Biochemist: The target is the copper chaperone CopZ from Acidobacteriaceae, possibly just one domain of it: MTTVDVLFHFAMAPSERSVLALASIREVYGIRRVTLDERAGTIGIEYDATRLNEPVVRQLLRRAGIEIVDAPSPEEPLEQDDPAVVQA

The starting design is a 92-residue minibinder: SSEEDEIDEKLIEKLKRALRNARNMSREEIEEKIKEILREFGFKIKYAEHFDRKRGDVWVFRAKKGEFSALYGLYLAFSGDGFAVRVIRRAQ

This is the structural model for those sequences.
């Protein structure tokens, strides 16, 4: 069994509706814990890596209405000039 | 309004009364009180989540009664002499 704990940064504080949807992510098989730290601007997800992966977890957060912000890093799109990841 | 809306109104009033002294209760005590009230209304609790938001504590409960299932978001805010309870429901 492999549990992964990941922090995701969000651009805007989640709406009340998004917080309800966020809580419901715990219903997904393989999700162990969902946390919200508004002071840090993060959502923590603990999940079973044998059942889920980070791209799926990101999709769950986006479906809940959470705007995830990627830090500028070596992972930046190489040639895209589309809107950059918004920094907090 | 539907039968669910009438249940919500009664539930909200009961929660407001029961949580008047929530400032003197631990997070665990508050959560257990909410669960107790939901059970009194015939709900089975599937899960409870707590989030510490800037504007106050938020609990989200998945509660089921027969074919009725809802997410109840409870927002508690304490400031000075004030106390606020706000309930947000999403039927599923």
């Amino acid at each position: 069994m492999t549990t992964v704990d990941v922090l995701f940064h969000f651009a805007m504080a989640p709406s009340e509706r998004s917080v309800l949807a966020l809580a419901s992510i715990r219903e997904v098989y393989g999700i162990r814990r969902v946390t919200l730290d508004e002071r840090a601007g993060t959502i923590g997800i603990e999940y079973d890596a044998t059942r889920l992966n980070e791209p799926v977890v990101r999709q769950l957060l986006r479906r809940a209405g959470i705007e995830i912000v990627d830090a500028p890093s070596p992972e930046e799109p190489l040639e895209q000039d589309d809107p950059a990841v918004v920094q907090a | 309004s539907s039968e669910e809306d009438e249940i919500d109104e009664k539930l909200i009033e009961k929660l407001k009364r029961a949580l008047r002294n929530a400032r003197n209760m631990s997070r665990e005590e508050i959560e257990e009180k909410i669960k107790e009230i939901l059970r009194e209304f015939g709900f089975k609790i599937k899960y409870a989540e707590h989030f510490d938001r800037k504007r106050g504590d938020v609990w989200v409960f998945r509660a089921k009664k027969g074919e009725f299932s809802a997410l109840y978001g409870l927002y508690l805010a304490f400031s000075g002499d004030g106390f606020a309870v706000r309930v947000i429901r999403r039927a599923q």

How does it sit?

Structural biologist: All structures and binding effects here are model predictions, with no assay behind them. The binder lays a four-stranded sheet against a target helix and the neighbouring strand. Binder F51, V60, L71 and I88 cover a largely nonpolar patch around target V19, L20, A23 and L36. Around it, binder E49, R53, R62 and R86 form salt bridges with target R26, E38, E27 and E16, respectively.

Biochemist: Taking the best design so far as the reference, the first step is R55H, at a loop arginine with no lasting target contact.

Structural biologist: That is a predicted gain, so it becomes the reference. The histidine makes no lasting contact either, and binder K54 stops leaning on target E38. The contacts don't explain the improvement.

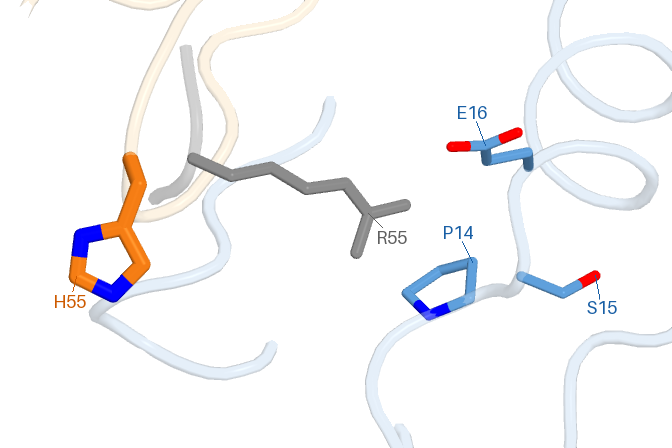
R55H near target P14, S15 and E16, with the old side chain gray, the new one orange and target residues blue. Throughout, dashed lines are the polar contacts of just the one model drawn; the description keeps to bonds found in a majority of the models.

Biochemist: Next is D52R/Y75F. D52, on the first strand, grazes target L36 and E38. Y75, on the third, rests against target E16 and hydrogen-bonds to its backbone.

Structural biologist: Predicted binding is improved, and both are kept. F75 lies against target E16, V19 and L20, while R52 only skims L36, D37 and E38. Dropping the hydroxyl may let the ring settle into the nonpolar patch, though arginine could also suit those acidic neighbours.

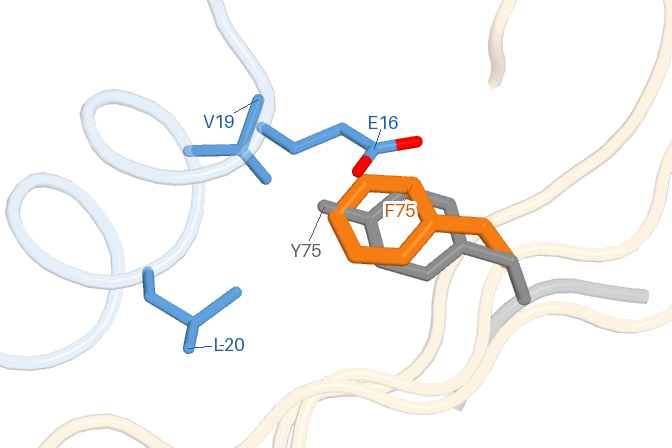
Y75F with target E16, V19 and L20.

Biochemist: What about Y47W/F75L/I88V? Y47, on the first strand, lies along target R26 and E27, hydrogen-bonding to E27. F75 covers E16, V19 and L20, and I88, on the fourth strand, meets E16 and L20.

Structural biologist: Predicted affinity falls, so the reference stands. W47 keeps the hydrogen bond and adds target A23 and S24, but L75 merely brushes E16 and V88 retains only L20. The smaller side chains probably give up more than tryptophan adds.

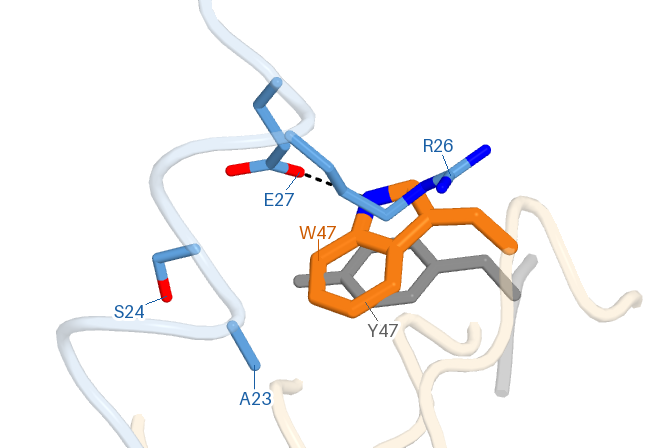
Y47W with target A23, S24, R26 and E27.

Biochemist: Then F75M/R86P, replacing that same ring and the fourth-strand arginine paired with target E16.

Structural biologist: A large predicted loss, and neither is kept. M75 touches target E16 and L20 but misses V19, and the salt bridge disappears. Proline also lacks the backbone NH used in strand pairing, so it may disturb the sheet.

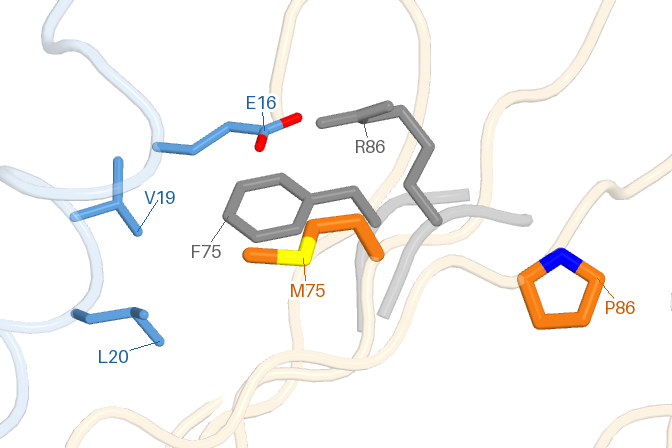
F75M/R86P with target E16, V19 and L20.

Biochemist: And F51M alone? This first-strand ring contacts target V19, L22, A23, V34, T35 and L36.

Structural biologist: It is predicted to bind much more weakly and is dropped. Methionine reaches only A23 and L36. Being nonpolar seems insufficient here: the hollow between the target's helix and strand appears to need a broad, rigid ring.

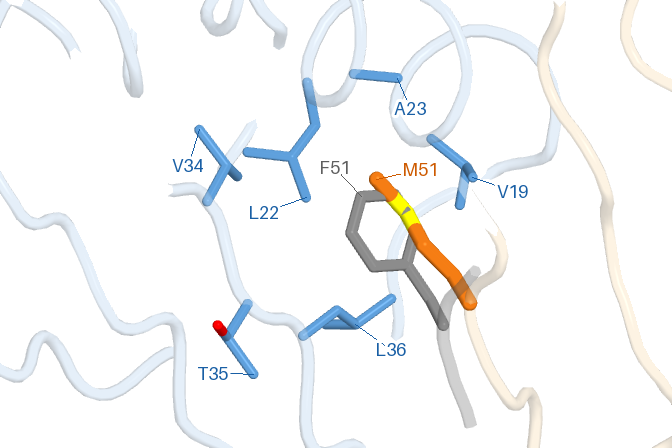
F51M with target V19, L22, A23, V34, T35 and L36.

Biochemist: Now V60A/I88T/R90H. V60, on the second strand, sits against target L20 and A23, and I88 against E16 and L20. Nearby R90 grazes R17, L20 and A21.

Structural biologist: Predicted affinity falls sharply, so all are discarded. H90 settles against target R17 and L20, but A60 and T88 hardly reach the helix. Thinner nonpolar cover around L20 is a plausible cause, though no edit is isolated.

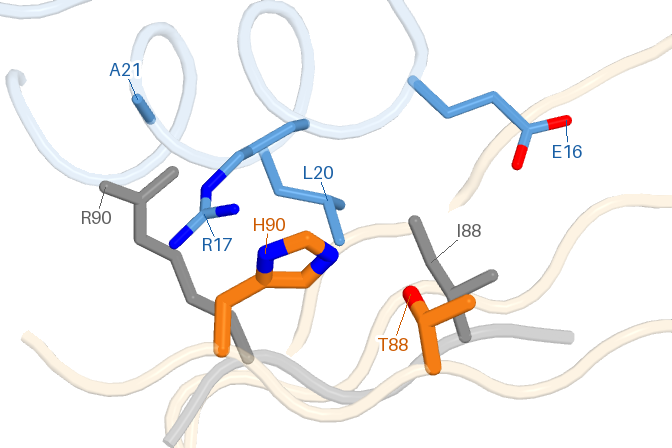
R90H and I88T with target E16, R17, L20 and A21.

Biochemist: What happens with E49L/K54N/R90V? E49, on the first strand, touches target A23 and forms the bridge to R26. K54, in a loop, hydrogen-bonds through its backbone to E38, and R90 makes those glancing contacts.

Structural biologist: The set is expected to enhance affinity and becomes the reference. L49 gives up the bridge but stays against target A23, N54 preserves the backbone bond, and V90 skims R17 and L20. Leucine may suit the nonpolar patch, and removing R90 may ease repulsion from target R17, but the credit can't be divided.

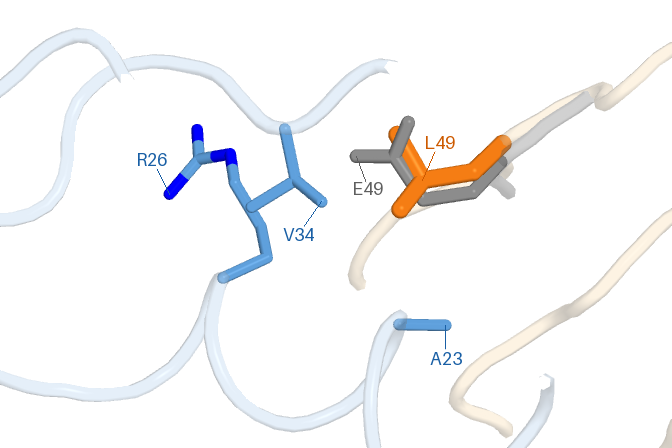
E49L with target A23, R26 and V34.

Biochemist: Next, I45V/Y47E/R52K, all on the first strand. I45 has no persistent contact, Y47 engages target R26 and E27, and R52 brushes L36 and E38.

Structural biologist: Predicted binding is greatly reduced, and the reference holds. Neither V45 nor E47 engages the target, K52 only grazes L36, and binder F75 slips off target L20. Losing the tyrosine's packing and hydrogen bond is the likeliest cause.

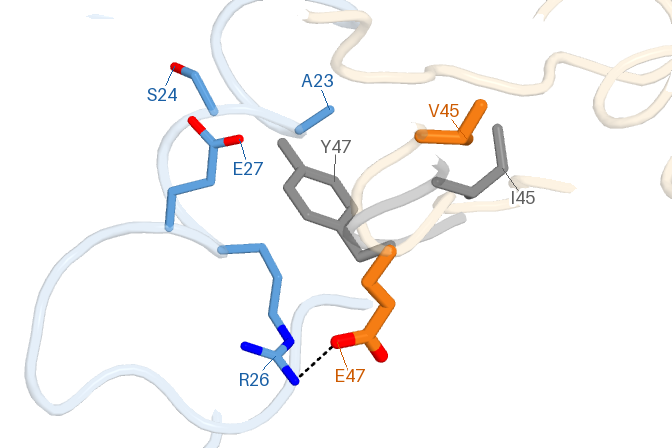
Y47E and I45V with target A23, S24, R26 and E27.

Biochemist: How about S2L/K44S/V58A? S2, in the first helix, and K44, on the first strand, make no regular contact. V58, on the second strand, meets target V19.

Structural biologist: Predicted binding is essentially unchanged, and the edits aren't adopted. L2 and S44 stay clear, while A58 only just reaches V19. That contact seems to contribute little.

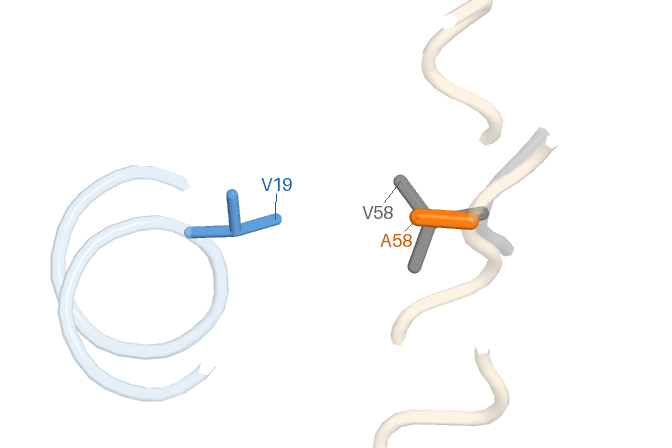
V58A with target V19.

Biochemist: Then R53L/F78V. R53, on the first strand, bridges to target E38 and hydrogen-bonds to the backbone of P14. F78, on the third, doesn't engage the target.

Structural biologist: A large predicted loss, so neither stays. L53 trades those polar links for contact with target L36, and V78 remains uninvolved. Binder R52 gains backbone bonds to L36 and E38, while F75 leaves V19 and I88 leaves E16 and L20. The sheet seems to shift, and either edit could be responsible.

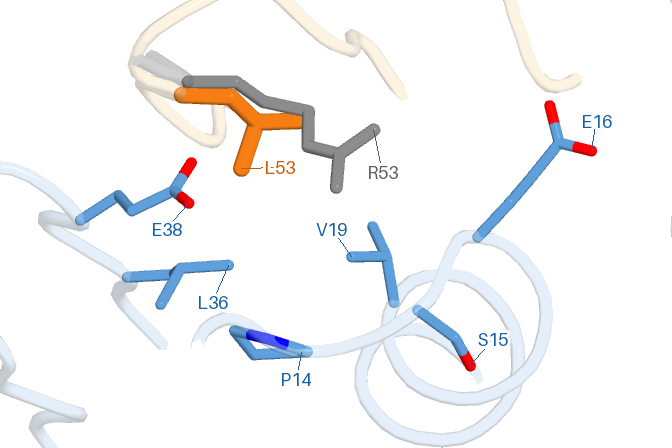
R53L with target P14, S15, E16, V19, L36 and E38.

Biochemist: And Y47E/R52K, leaving I45 in place? Again, the tyrosine contacts target R26 and E27, and the arginine skims L36 and E38.

Structural biologist: Predicted affinity again drops steeply, and the pair is set aside. E47 now forms a salt bridge with target R26, while K52 grazes L36. So the loss doesn't require I45V, and a charge pair apparently can't stand in for the ring.

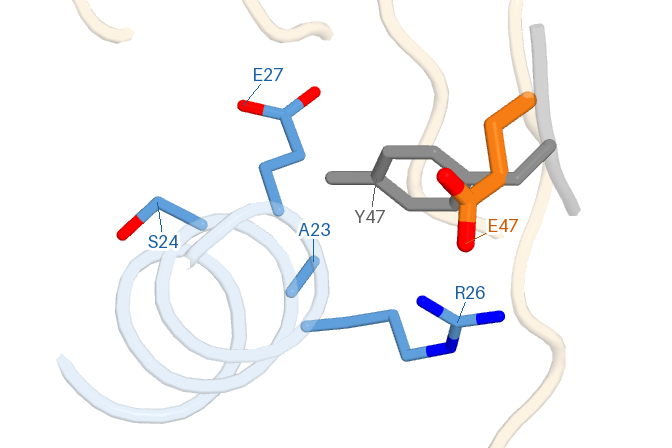
Y47E with target A23, S24, R26 and E27.

Biochemist: What of R53L/N54K? R53 links to target P14 and E38, and N54's backbone bonds to E38.

Structural biologist: Predicted binding is about the same, so the reference stays. L53 rests against E38 without the polar links, and K54 keeps the backbone bond. R53 thus looks replaceable, which casts suspicion on F78V earlier, perhaps through the binder's own packing. However, the restored lysine could be compensating near E38.

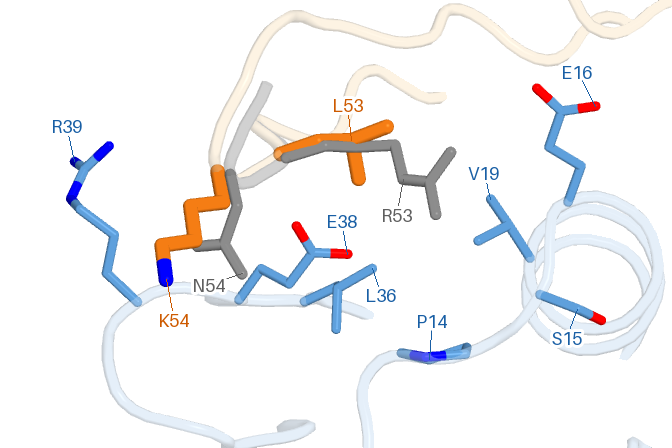
R53L/N54K with target P14, S15, E16, V19, L36, E38 and R39.

Biochemist: Now L71F. In the reference, this third-strand leucine lightly touches target L20, S24 and E27.

Structural biologist: It is expected to reduce affinity greatly and isn't kept. F71 presses against target A23 and S24, and binder R52 gains backbone bonds to L36 and E38. But F75 loses V19, and I88 loses E16 and L20. The extra bulk probably levers the sheet away from that end of the helix.

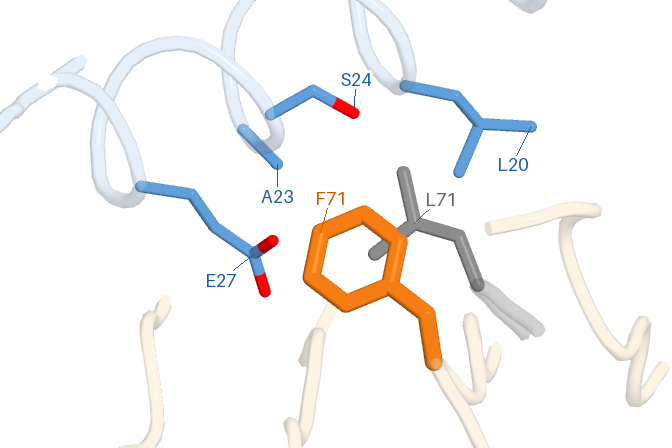
L71F with target L20, A23, S24 and E27.

Biochemist: And N24R, at a binder loop residue with no stable target contact?

Structural biologist: Predicted binding is reduced, so asparagine stays. The arginine doesn't engage the target either, and the contacts offer no explanation.

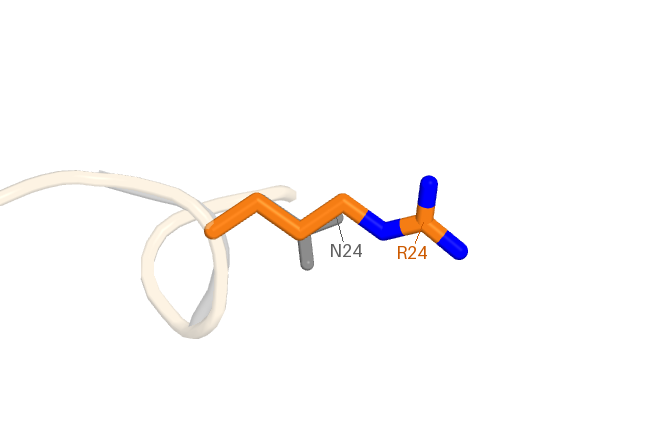
N24R, with the old binder laid onto the new pose and no target residue close enough to draw.

Biochemist: What does Y47E do alone, replacing the ring beside target R26 and its hydrogen bond to E27?

Structural biologist: It brings a large predicted loss and is not carried forward. Here E47 sits near the like charge of target E27. This edit is enough to account for both earlier losses involving it. The glutamate's contacts differ each time, so the missing tyrosine is the likely common cause.

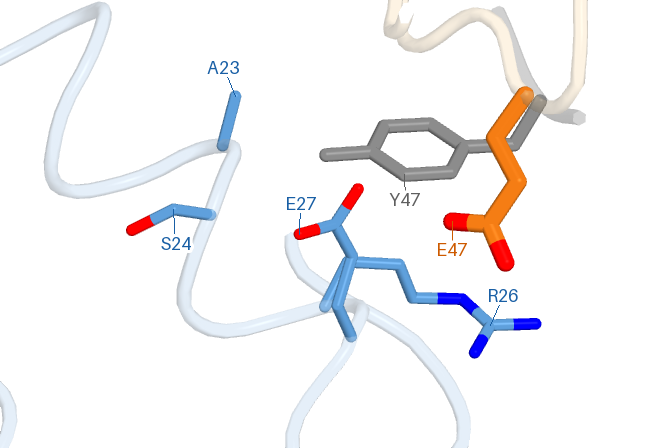
Y47E with target A23, S24, R26 and E27.

Biochemist: Next is F51V/R53M, changing the ring between the target's helix and strand, and the arginine linked to P14 and E38.

Structural biologist: The pair is predicted to bind far more weakly, leaving the reference in place. V51 reaches just target V19 and L36, M53 touches E38 without a bridge, and binder F75 loses V19. Given F51M's result and the tolerance of R53L/N54K, the lost ring probably matters most.

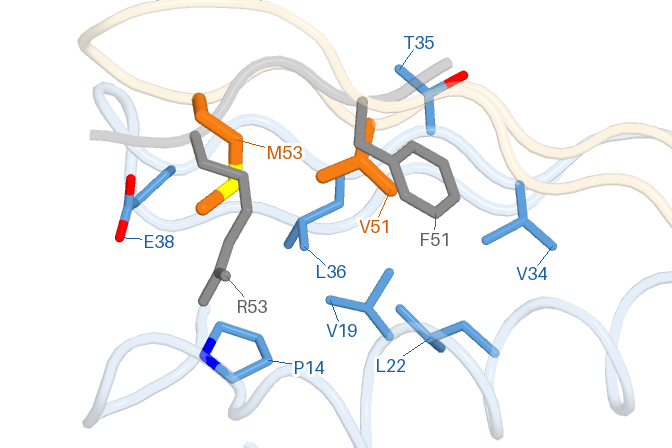
F51V/R53M with target P14, V19, L22, V34, T35, L36 and E38.

Biochemist: And L49Q/V58L? L49 lies against target A23, and V58 against V19.

Structural biologist: Predicted affinity falls sharply, and neither is retained. Q49 leaves A23 and hydrogen-bonds to the backbone of target V34. L58 still meets V19, but binder F75 no longer does. Glutamine may sacrifice useful nonpolar contact, or the larger leucine may crowd F75.

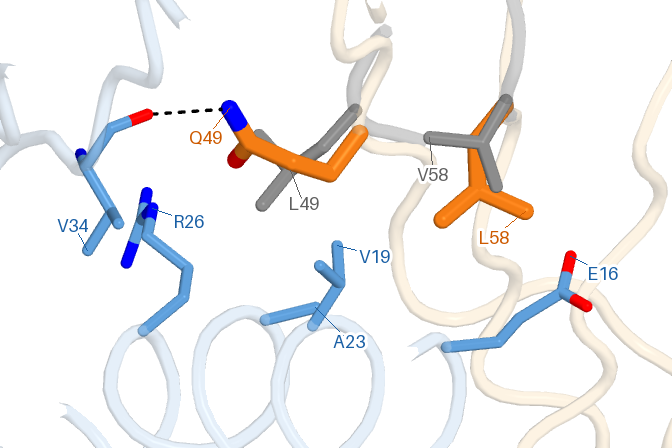
L49Q/V58L with target E16, V19, A23, R26 and V34.

Biochemist: Which design is best overall?

Structural biologist: The reference from the seventh step, carrying E49L/D52R/K54N/R55H/Y75F/R90V. It is a large predicted gain over the start, with a confidently modelled interface: SSEEDEIDEKLIEKLKRALRNARNMSREEIEEKIKEILREFGFKIKYALHFRRNHGDVWVFRAKKGEFSALYGLFLAFSGDGFAVRVIRVAQ

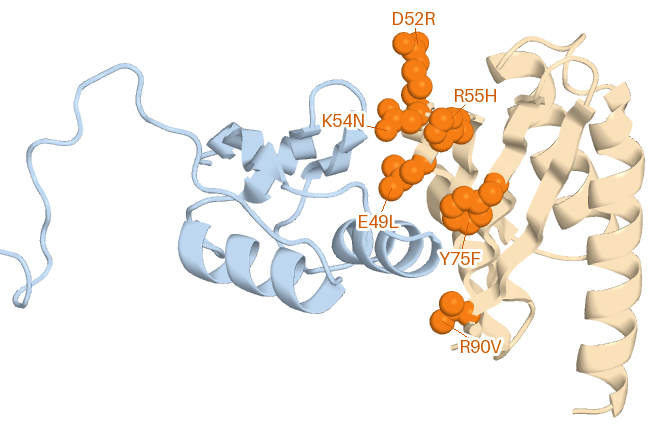
The final complex, with the target pale blue, the binder pale orange and side chains that differ from the start as orange spheres.

Biochemist: So what does this target want from a binder?

Structural biologist: The predictions favor a close-fitting nonpolar sheet face with well-placed rings. The clearest evidence supports binder F51 between the target's helix and strand, and Y47 beside target R26 and E27. Combined edits suggest F75 over target E16, V19 and L20, with aliphatic L49, V60 and I88 along the helix.

At the acidic rim, binder R62 and R86 pair with target E27 and E16, though neither is varied alone. At target E38, the backbone bond from binder position 54 persists, while R53's bridge looks dispensable in at least one setting.

The predictions argue against smaller side chains at binder 51, glutamate at 47, a bulky ring at 71 and probably proline at 86. New contacts appear not to help when they come at the expense of the packing around target V19 and L20.